Nanobody designs against Cohaesibacter 4-oxalocrotonate tautomerase

Target, 4-oxalocrotonate tautomerase from Cohaesibacter: MPHMTLKIAQTCSDEKKKAFVDQMTRTMKELFDVPEEQLSIDFLEFTPSDWVDRVYYYDVQPRAGALLKEPGYEIVSA

Starting nanobody, numbered sequentially rather than by an antibody scheme: DVQLVESGGGLVQPGGSLRLSCAASGRTSDIKATGWFRQAPGKAREFVVAIIDDYIIKDAVSLEGRFTISRDNAKNTVYLQINSLRPEDTAVYYCASSTKYDLFGLMRSDFYDYWGQGTLVTVSS

Here is the predicted structure of the unmutated complex.
């Protein structure tokens, strides 16, 4: 039973969130044969500072070189 | 209702250094982020570096740490220090500011509400 969490540094409209959920639900069915009823999706919005402190330094920077898709950016303290 | 004026461009030799300035006037308290972009002849405008709060967002690959942004709040001025200049750094350099407090679009030109006129940097070959 898969669970998907998107952690994003912006505020998104309900319309965009619904469109994202629809596309991901379809993709999970097509690629992995996951029935809609077995899938849960969450959408976590962060402020800039919370994104850096809670997502970048936890999930992105420590895994540099090991991510399936690497960022084209780097964040440092001013 | 923010005006930005770049200065400090000029002709430099490879390996040299240059400091660009971006002086802001008008409603400067509305500025949430300041970025530097550049556009070489015949090429698309590209992101160089930005500052938001106490964070600097920079390109991880192509600029190799040769570009440093700093801010002087007392002067409402943001600087771009360019070191180890190469001929491929030849471009018009633009500063831009945004009133949005967001990381998502910070590397894109359409995120920025106000733009300077640009300052030309030429690195001899």
């Amino acid at each position: 039973m898969p669970h998907m969490t998107l952690k994003i540094a912006q505020t998104c409209s309900d319309e965009k969130k619904k469109a994202f959920v629809d596309q991901m639900t379809r993709t999970m069915k097509e690629l992995f044969d996951v029935p809609e009823e077995q899938l849960s999706i969450d959408f976590l919005e962060f402020t800039p500072s919370d994104w850096v402190d809670r997502v970048y330094y936890y999930d992105v920077q420590p895994r540099a070189g090991a991510l399936l898709k690497e960022p084209g950016y780097e964040i440092v303290s001013a | 209702d923010v005006q930005l004026v770049e200065s400090g461009g000029g002709l430099v030799q490879p390996g040299g250094s240059l400091r660009l300035s971006c002086a802001a006037s008008g409603r400067t308290s509305d500025i949430k982020a300041t970025g530097w972009f550049r556009q070489a002849p015949g090429k698309a405008r590209e992101f160089v570096v930005a500052i938001i709060d106490d964070y600097i967002i920079k390109d991880a690959v192509s600029l190799e740490g040769r570009f440093t942004i700093s801010r002087d709040n007392a002067k409402n001025t943001v600087y771009l220090q360019i070191n180890s200049l190469r001929p491929e750094d030849t471009a018009v350099y633009y500063c831009a500011s945004s009133t949005k407090y967001d990381l998502f679009g910070l590397m894109r030109s359409d995120f920025y509400d106000y733009w300077g006129q640009g300052t030309l940097v030429t690195v001899s070959s």

Every structure and outcome here came from computational prediction, and none was measured in an assay.

Design 1. The F104P variant was built from the starting nanobody and was predicted to be the stronger binder. In CDR3, Phe104 had rested against target Ile8 and Gln10. Proline kept both contacts and added target Ala9, while the neighbouring binder Leu103 gained a backbone hydrogen bond to that same alanine. Proline restricts the backbone, so it may have held the loop in a shape suited to this bond. The design became the current lead.

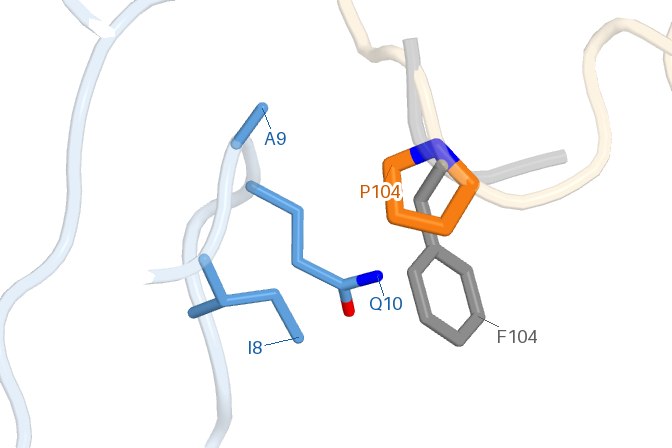
F104P beside target Ile8, Ala9 and Gln10, with the old side chain in gray, the new one in orange and the target's residues in blue. Only one of the repeated predictions is pictured each time, with dashes for its possible hydrogen bonds; the discussion ignores those that don't recur across predictions.

Design 2. For this binder, Y101P was predicted to hinder binding severely. Tyr101 in CDR3 had lain against Pro48, in a helical part of the target, and proline still touched that residue, so the contacts alone did not explain the drop. Losing the broad aromatic ring or constraining the backbone at this point could have been responsible. The substitution was dropped.

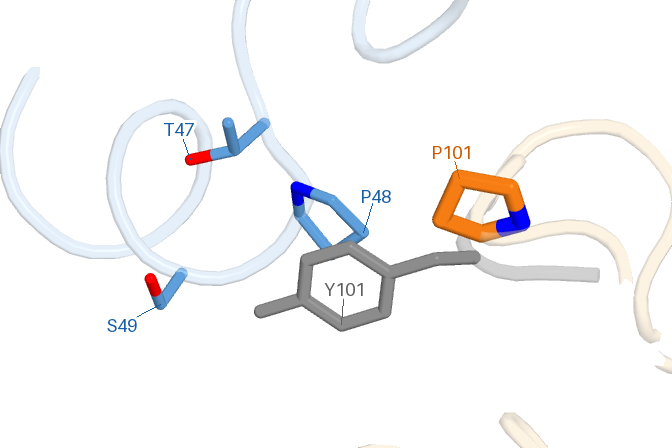
Y101P with target Thr47, Pro48 and Ser49.

Design 3. After I52V, Y101F and L103Y, the modelled interface was far less stable than that of the current lead. Binder Ile52 in CDR2 and Tyr101 had both touched target Pro48. Leu103 had sat among target Ala9, Pro48 and Trp51, where the larger, more polar tyrosine may have fitted poorly. The variant could not be placed reliably on the target, no single substitution could be blamed, and none was kept.

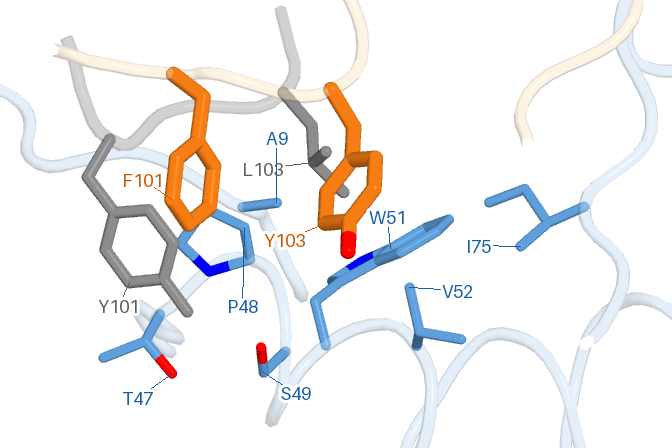
L103Y and Y101F near target Ala9, Pro48 and Trp51.

Design 4. With I56L and I57D applied, predicted binding was sharply reduced, and the binder's position became uncertain. Both residues lay in the stretch of CDR2 that ran along a target strand. Ile56 had formed a backbone hydrogen bond with target Val76 and touched Val76 and Ala78, while Ile57 had leaned on target Ile75. A charged aspartate against that hydrophobic side chain was a likely cost, though leucine may also have contributed. Both were discarded.

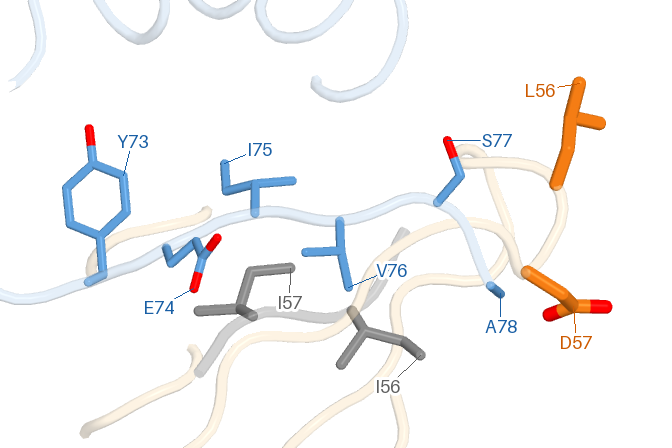
I56L and I57D, laid onto the earlier design's pose, along target Tyr73 to Ala78.

Design 5. The Y101I variant, made from the current lead, was computed to be much the weaker binder. The contact between Tyr101 and target Pro48 gave way to a complex with no dependable arrangement. Isoleucine is hydrophobic but lacks a flat ring, and aromatic rings often stack well on proline. Together with Y101P, this suggested that shape mattered here more than hydrophobicity alone. Tyr101 stayed.

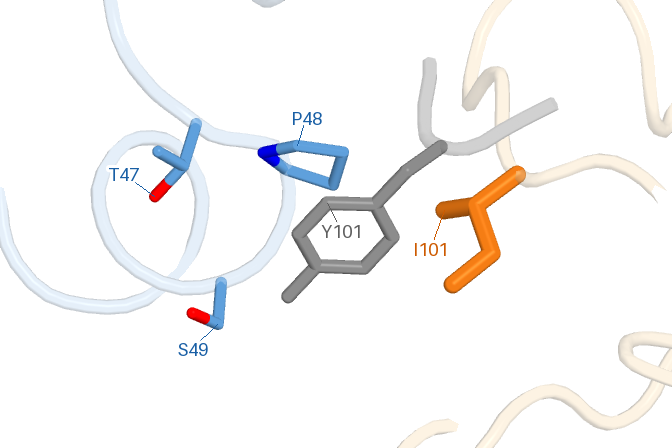
Y101I with target Thr47, Pro48 and Ser49.

Design 6. Together, Y101L and L103I were predicted to hinder binding greatly, and no trustworthy bound structure emerged. The pair removed the aromatic ring from target Pro48 and reshaped the binder side chain that had met target Ala9, Pro48 and Trp51. Both replacements were hydrophobic, which again pointed to fit, but their effects could not be separated. The current lead was unchanged.

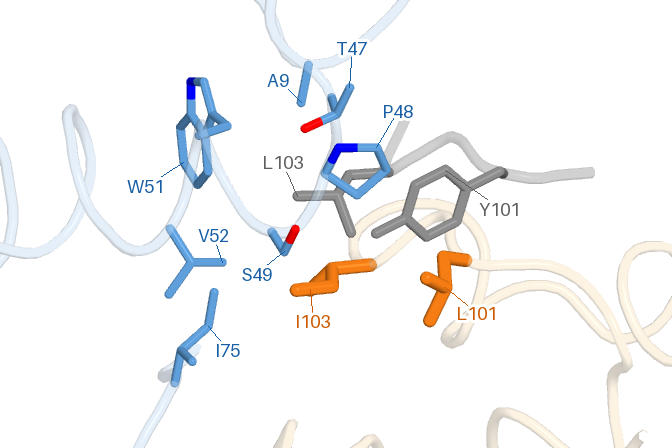
L103I and Y101L near target Ala9, Pro48, Trp51 and Val52.

Design 7. The interface after D54G and Y101F was predicted to be far less stable, with no well-defined binding position. Asp54 in CDR2 had hydrogen-bonded to target Ala78 through its backbone. Glycine can make that bond too, but its flexibility may have loosened the loop. Phenylalanine kept the ring that had faced target Pro48 and lost only the hydroxyl. Since Y101F also appeared in design 3, it remained a suspect, although it was never tried alone. Neither was retained.

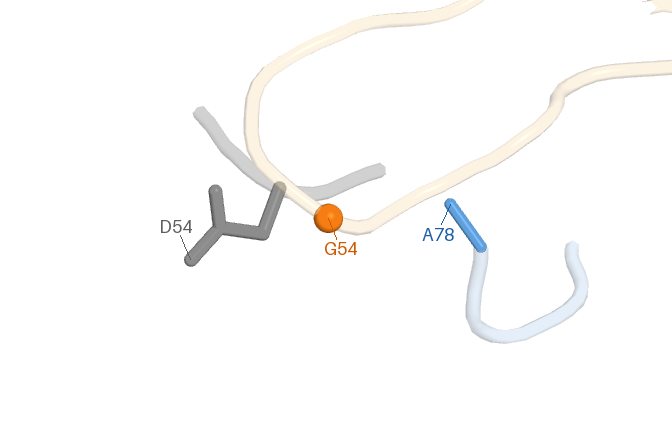
D54G beside target Ala78.

Design 8. With I52M and M107T applied, binding was expected to be reduced. Methionine at binder position 52 still reached target Pro48, but the short threonine in CDR3 lost the hold that Met107 had on target Tyr73. Binder Ile57 also left target Ile75, binder Asp102 left target Gln10, and Leu103 lost its backbone bond to target Ala9. Losses in both loops suggested that the binder had shifted slightly as a whole. The pair was rejected.

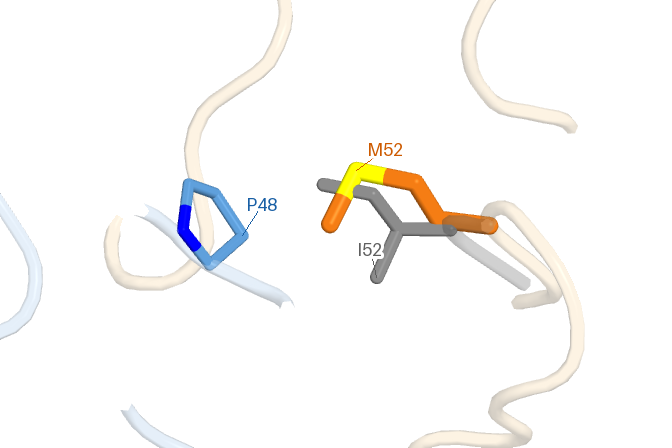
I52M beside target Pro48.

Design 9. The D53S, I57V and L103M variant was predicted to bind far more weakly than the current lead and could not be positioned with confidence. Binder Asp53 had only grazed target Ser49. Valine shortened the side chain that had met target Ile75, and methionine put a flexible, unbranched chain where Leu103 had fitted against target Pro48 and Trp51. Poorer hydrophobic packing was a reasonable guess, but the cause was not isolated. All three were dropped.

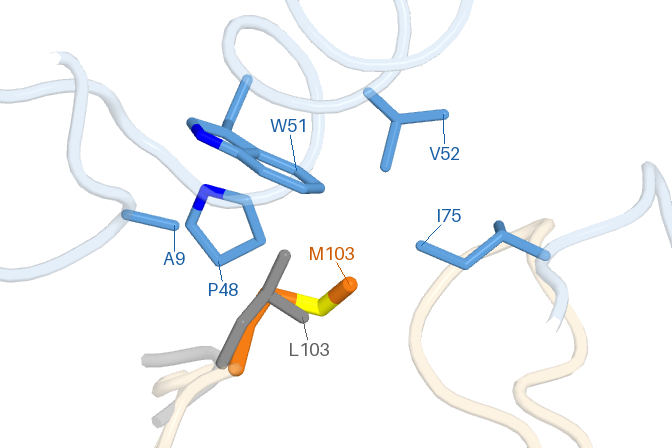
L103M near target Ala9, Pro48 and Trp51.

Design 10. For this binder, Y55R with L103P was a major hindrance to predicted binding, leaving no reliable model of the complex. Tyr55 in CDR2 had covered target Ser49, Val52 and Ile75 and hydrogen-bonded to the target's Asp53. Arginine could in principle pair with that aspartate, but would replace the ring poorly. Proline at 103 had no amide hydrogen to donate, which may have broken the backbone bond to target Ala9. Either could have done the damage, and neither was kept.

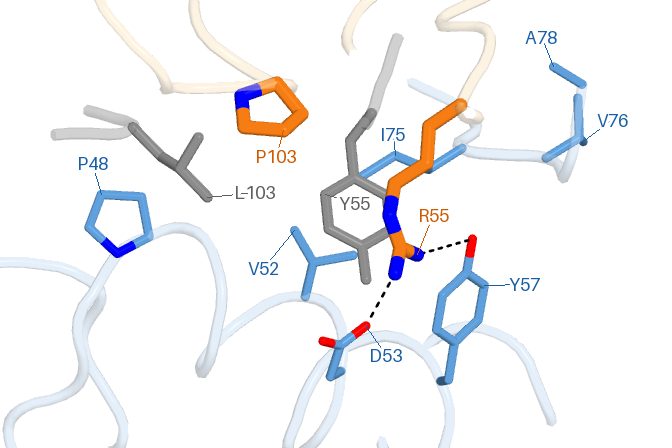
Y55R and L103P near target Pro48, Val52, Asp53 and Ile75.

Design 11. Following D54Q, K58E and P104M, the computed interface was less stable. Gln54 and Glu58 preserved their backbone bonds to target Ala78 and Glu74, respectively. However, Glu58 lost the lysine's contact with target Val76 and brought a negative charge close to Glu74, probably a repulsive pairing. Met104 touched only target Ile8 and Gln10, as phenylalanine had, and the bond from Leu103 to target Ala9 disappeared. Binder Ile52 also lost target Pro48, while framework Ala60 gained a contact with target Glu74. The current lead stood.

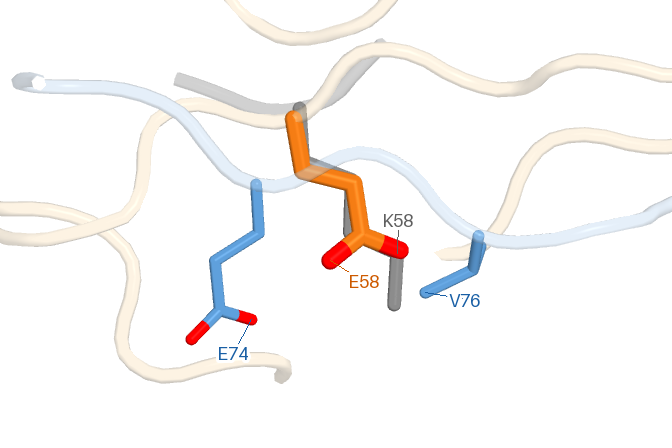
K58E beside target Glu74 and Val76.

Design 12. With Y101H and L106I applied, predicted binding was enhanced. Histidine kept a flat ring against target Pro48, whereas CDR3 position 106 had no lasting target contact as either leucine or isoleucine. The gains appeared in CDR2, where binder Asp53 formed a hydrogen bond to target Ser49 and Tyr55 reached target Ser77. This suggested an indirect adjustment of the loops, which could not be credited to either substitution alone. The design became the current lead, carrying both along with F104P.

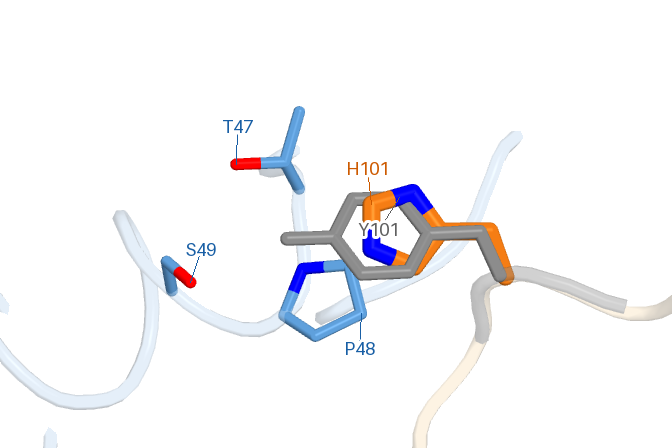
Y101H with target Thr47, Pro48 and Ser49.

Design 13. The T34S variant was built from the current lead and was predicted to bind about as strongly. Position 34 in CDR1 made no sustained contact with the target before or after, so removing a methyl group presumably changed little at the interface. The current lead kept Thr34.

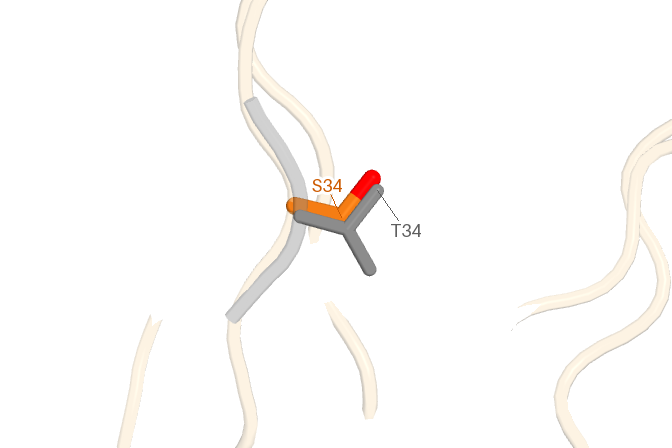
T34S, with no target residue close enough to be drawn.

Design 14. On its own, L103I was predicted to hinder binding severely. Leu103 had made its backbone bond to target Ala9 and nestled against Ala9, Pro48 and Trp51, but the isoleucine variant found no convincing placement. Isoleucine has the same size but branches closer to the backbone, so this site probably depended on leucine's exact shape. That reading also fitted the earlier designs containing tyrosine, isoleucine, methionine or proline here. Leu103 stayed.

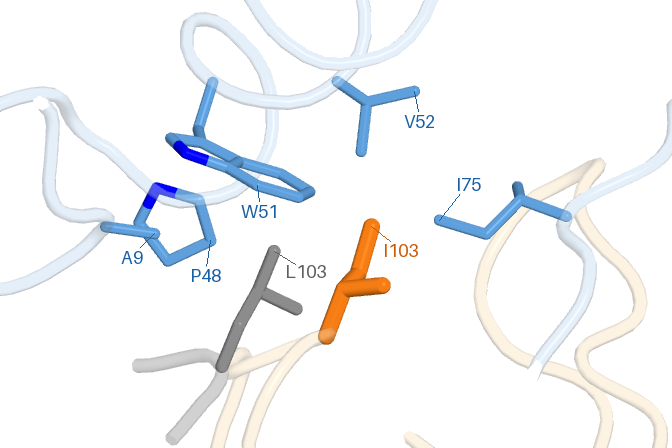
L103I among target Ala9, Pro48, Trp51, Val52 and Ile75.

Design 15. The predicted interface after I52V, Y55F and I56H was much less stable. The shorter valine no longer held target Pro48. Phe55 kept target Val52 and Ile75 but, without the hydroxyl, lost the hydrogen bond to target Asp53, along with contacts to target Ser49, Tyr57 and Ser77. His56 retained the backbone bond to target Val76 but not the packing on Val76 and Ala78, and binder Ile57 came away from target Ile75. Backbone pairing was apparently insufficient without the surrounding side-chain contacts. All three were discarded.

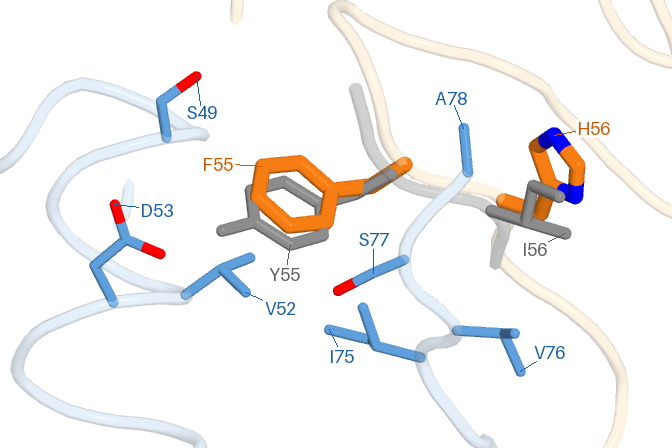
Y55F and I56H near target Ser49, Val52, Asp53, Ile75, Val76 and Ala78.

Design 16. With I57N applied, computed binding was greatly reduced, and the binder had no clear position on the target. Asparagine is close to isoleucine in size, but it offered a polar amide where Ile57 had presented hydrocarbon to target Ile75. This single substitution supported a need for hydrophobic packing there, in line with the aspartate in design 4. It was not kept.

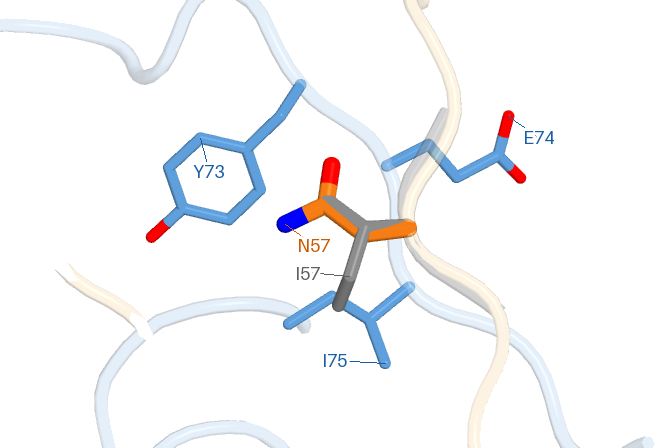
I57N beside target Tyr73, Glu74 and Ile75.

Design 17. The T34S, H101Y and D102E variant was built from the current lead and was predicted to be the stronger binder. The restored Tyr101 touched target Thr47 as well as Pro48, where histidine had reached only Pro48. Glu102 kept the aspartate's contact with target Gln10, Ser34 stayed clear of the target, and binder Tyr55 lost target Ser77. Because T34S alone had made little difference, the gain more likely came from the larger ring, the longer acidic side chain or both. All three were carried forward.

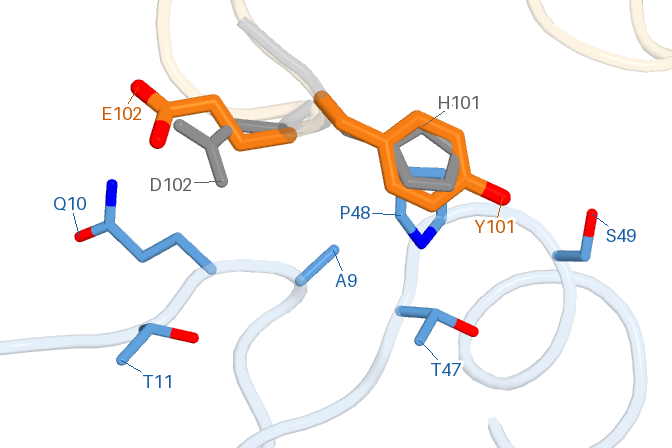
D102E and H101Y near target Gln10, Thr47 and Pro48.

Design 17 was the best overall. It differed from the starting nanobody by T34S, D102E, F104P and L106I, had a confidently modelled interface and was predicted to bind far better.

Final sequence: DVQLVESGGGLVQPGGSLRLSCAASGRTSDIKASGWFRQAPGKAREFVVAIIDDYIIKDAVSLEGRFTISRDNAKNTVYLQINSLRPEDTAVYYCASSTKYELPGIMRSDFYDYWGQGTLVTVSS

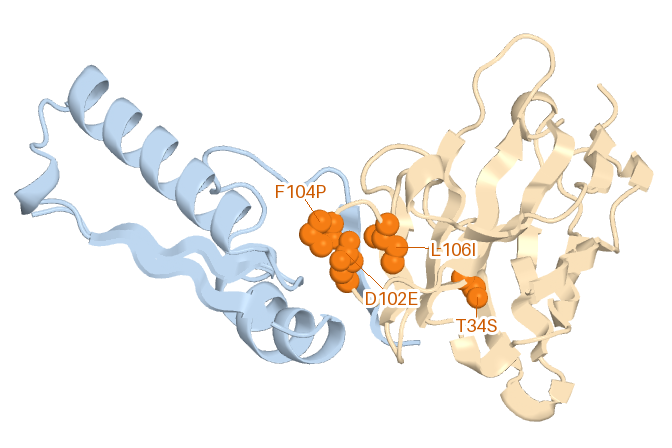
The whole final complex, with the target in pale blue, the binder in pale orange and the side chains that differ from the start as orange spheres.

The predictions favored a binder that gripped this target in two ways. First, binder positions 54, 56, 58 and 60 made backbone hydrogen bonds to target Ala78, Val76, Glu74 and Gly72. Hydrophobic Ile56 and Ile57 packed along this strand, and Lys58 formed a salt bridge with target Glu74 in the final design. Tyr55 supplied a ring for target Val52 and Ile75 and a hydroxyl for target Asp53, while the long Met107 reached target Tyr73.

Second, the binder enclosed target Pro48 with Ile52, Leu103 and tyrosine or histidine at 101, and binder Asp53 hydrogen-bonded to the adjacent Ser49. Proline at 104 accompanied the backbone bond from Leu103 to target Ala9, and an acidic residue at 102 met target Gln10.

The clearest things to avoid, each predicted to weaken binding greatly on its own, were proline or isoleucine at 101, isoleucine at 103 and polar asparagine at 57. On evidence from combined substitutions only, the predictions also argued against a negative charge at 57 or 58, losing the hydroxyl at 55, histidine at 56 and shorter side chains at 52 or 107.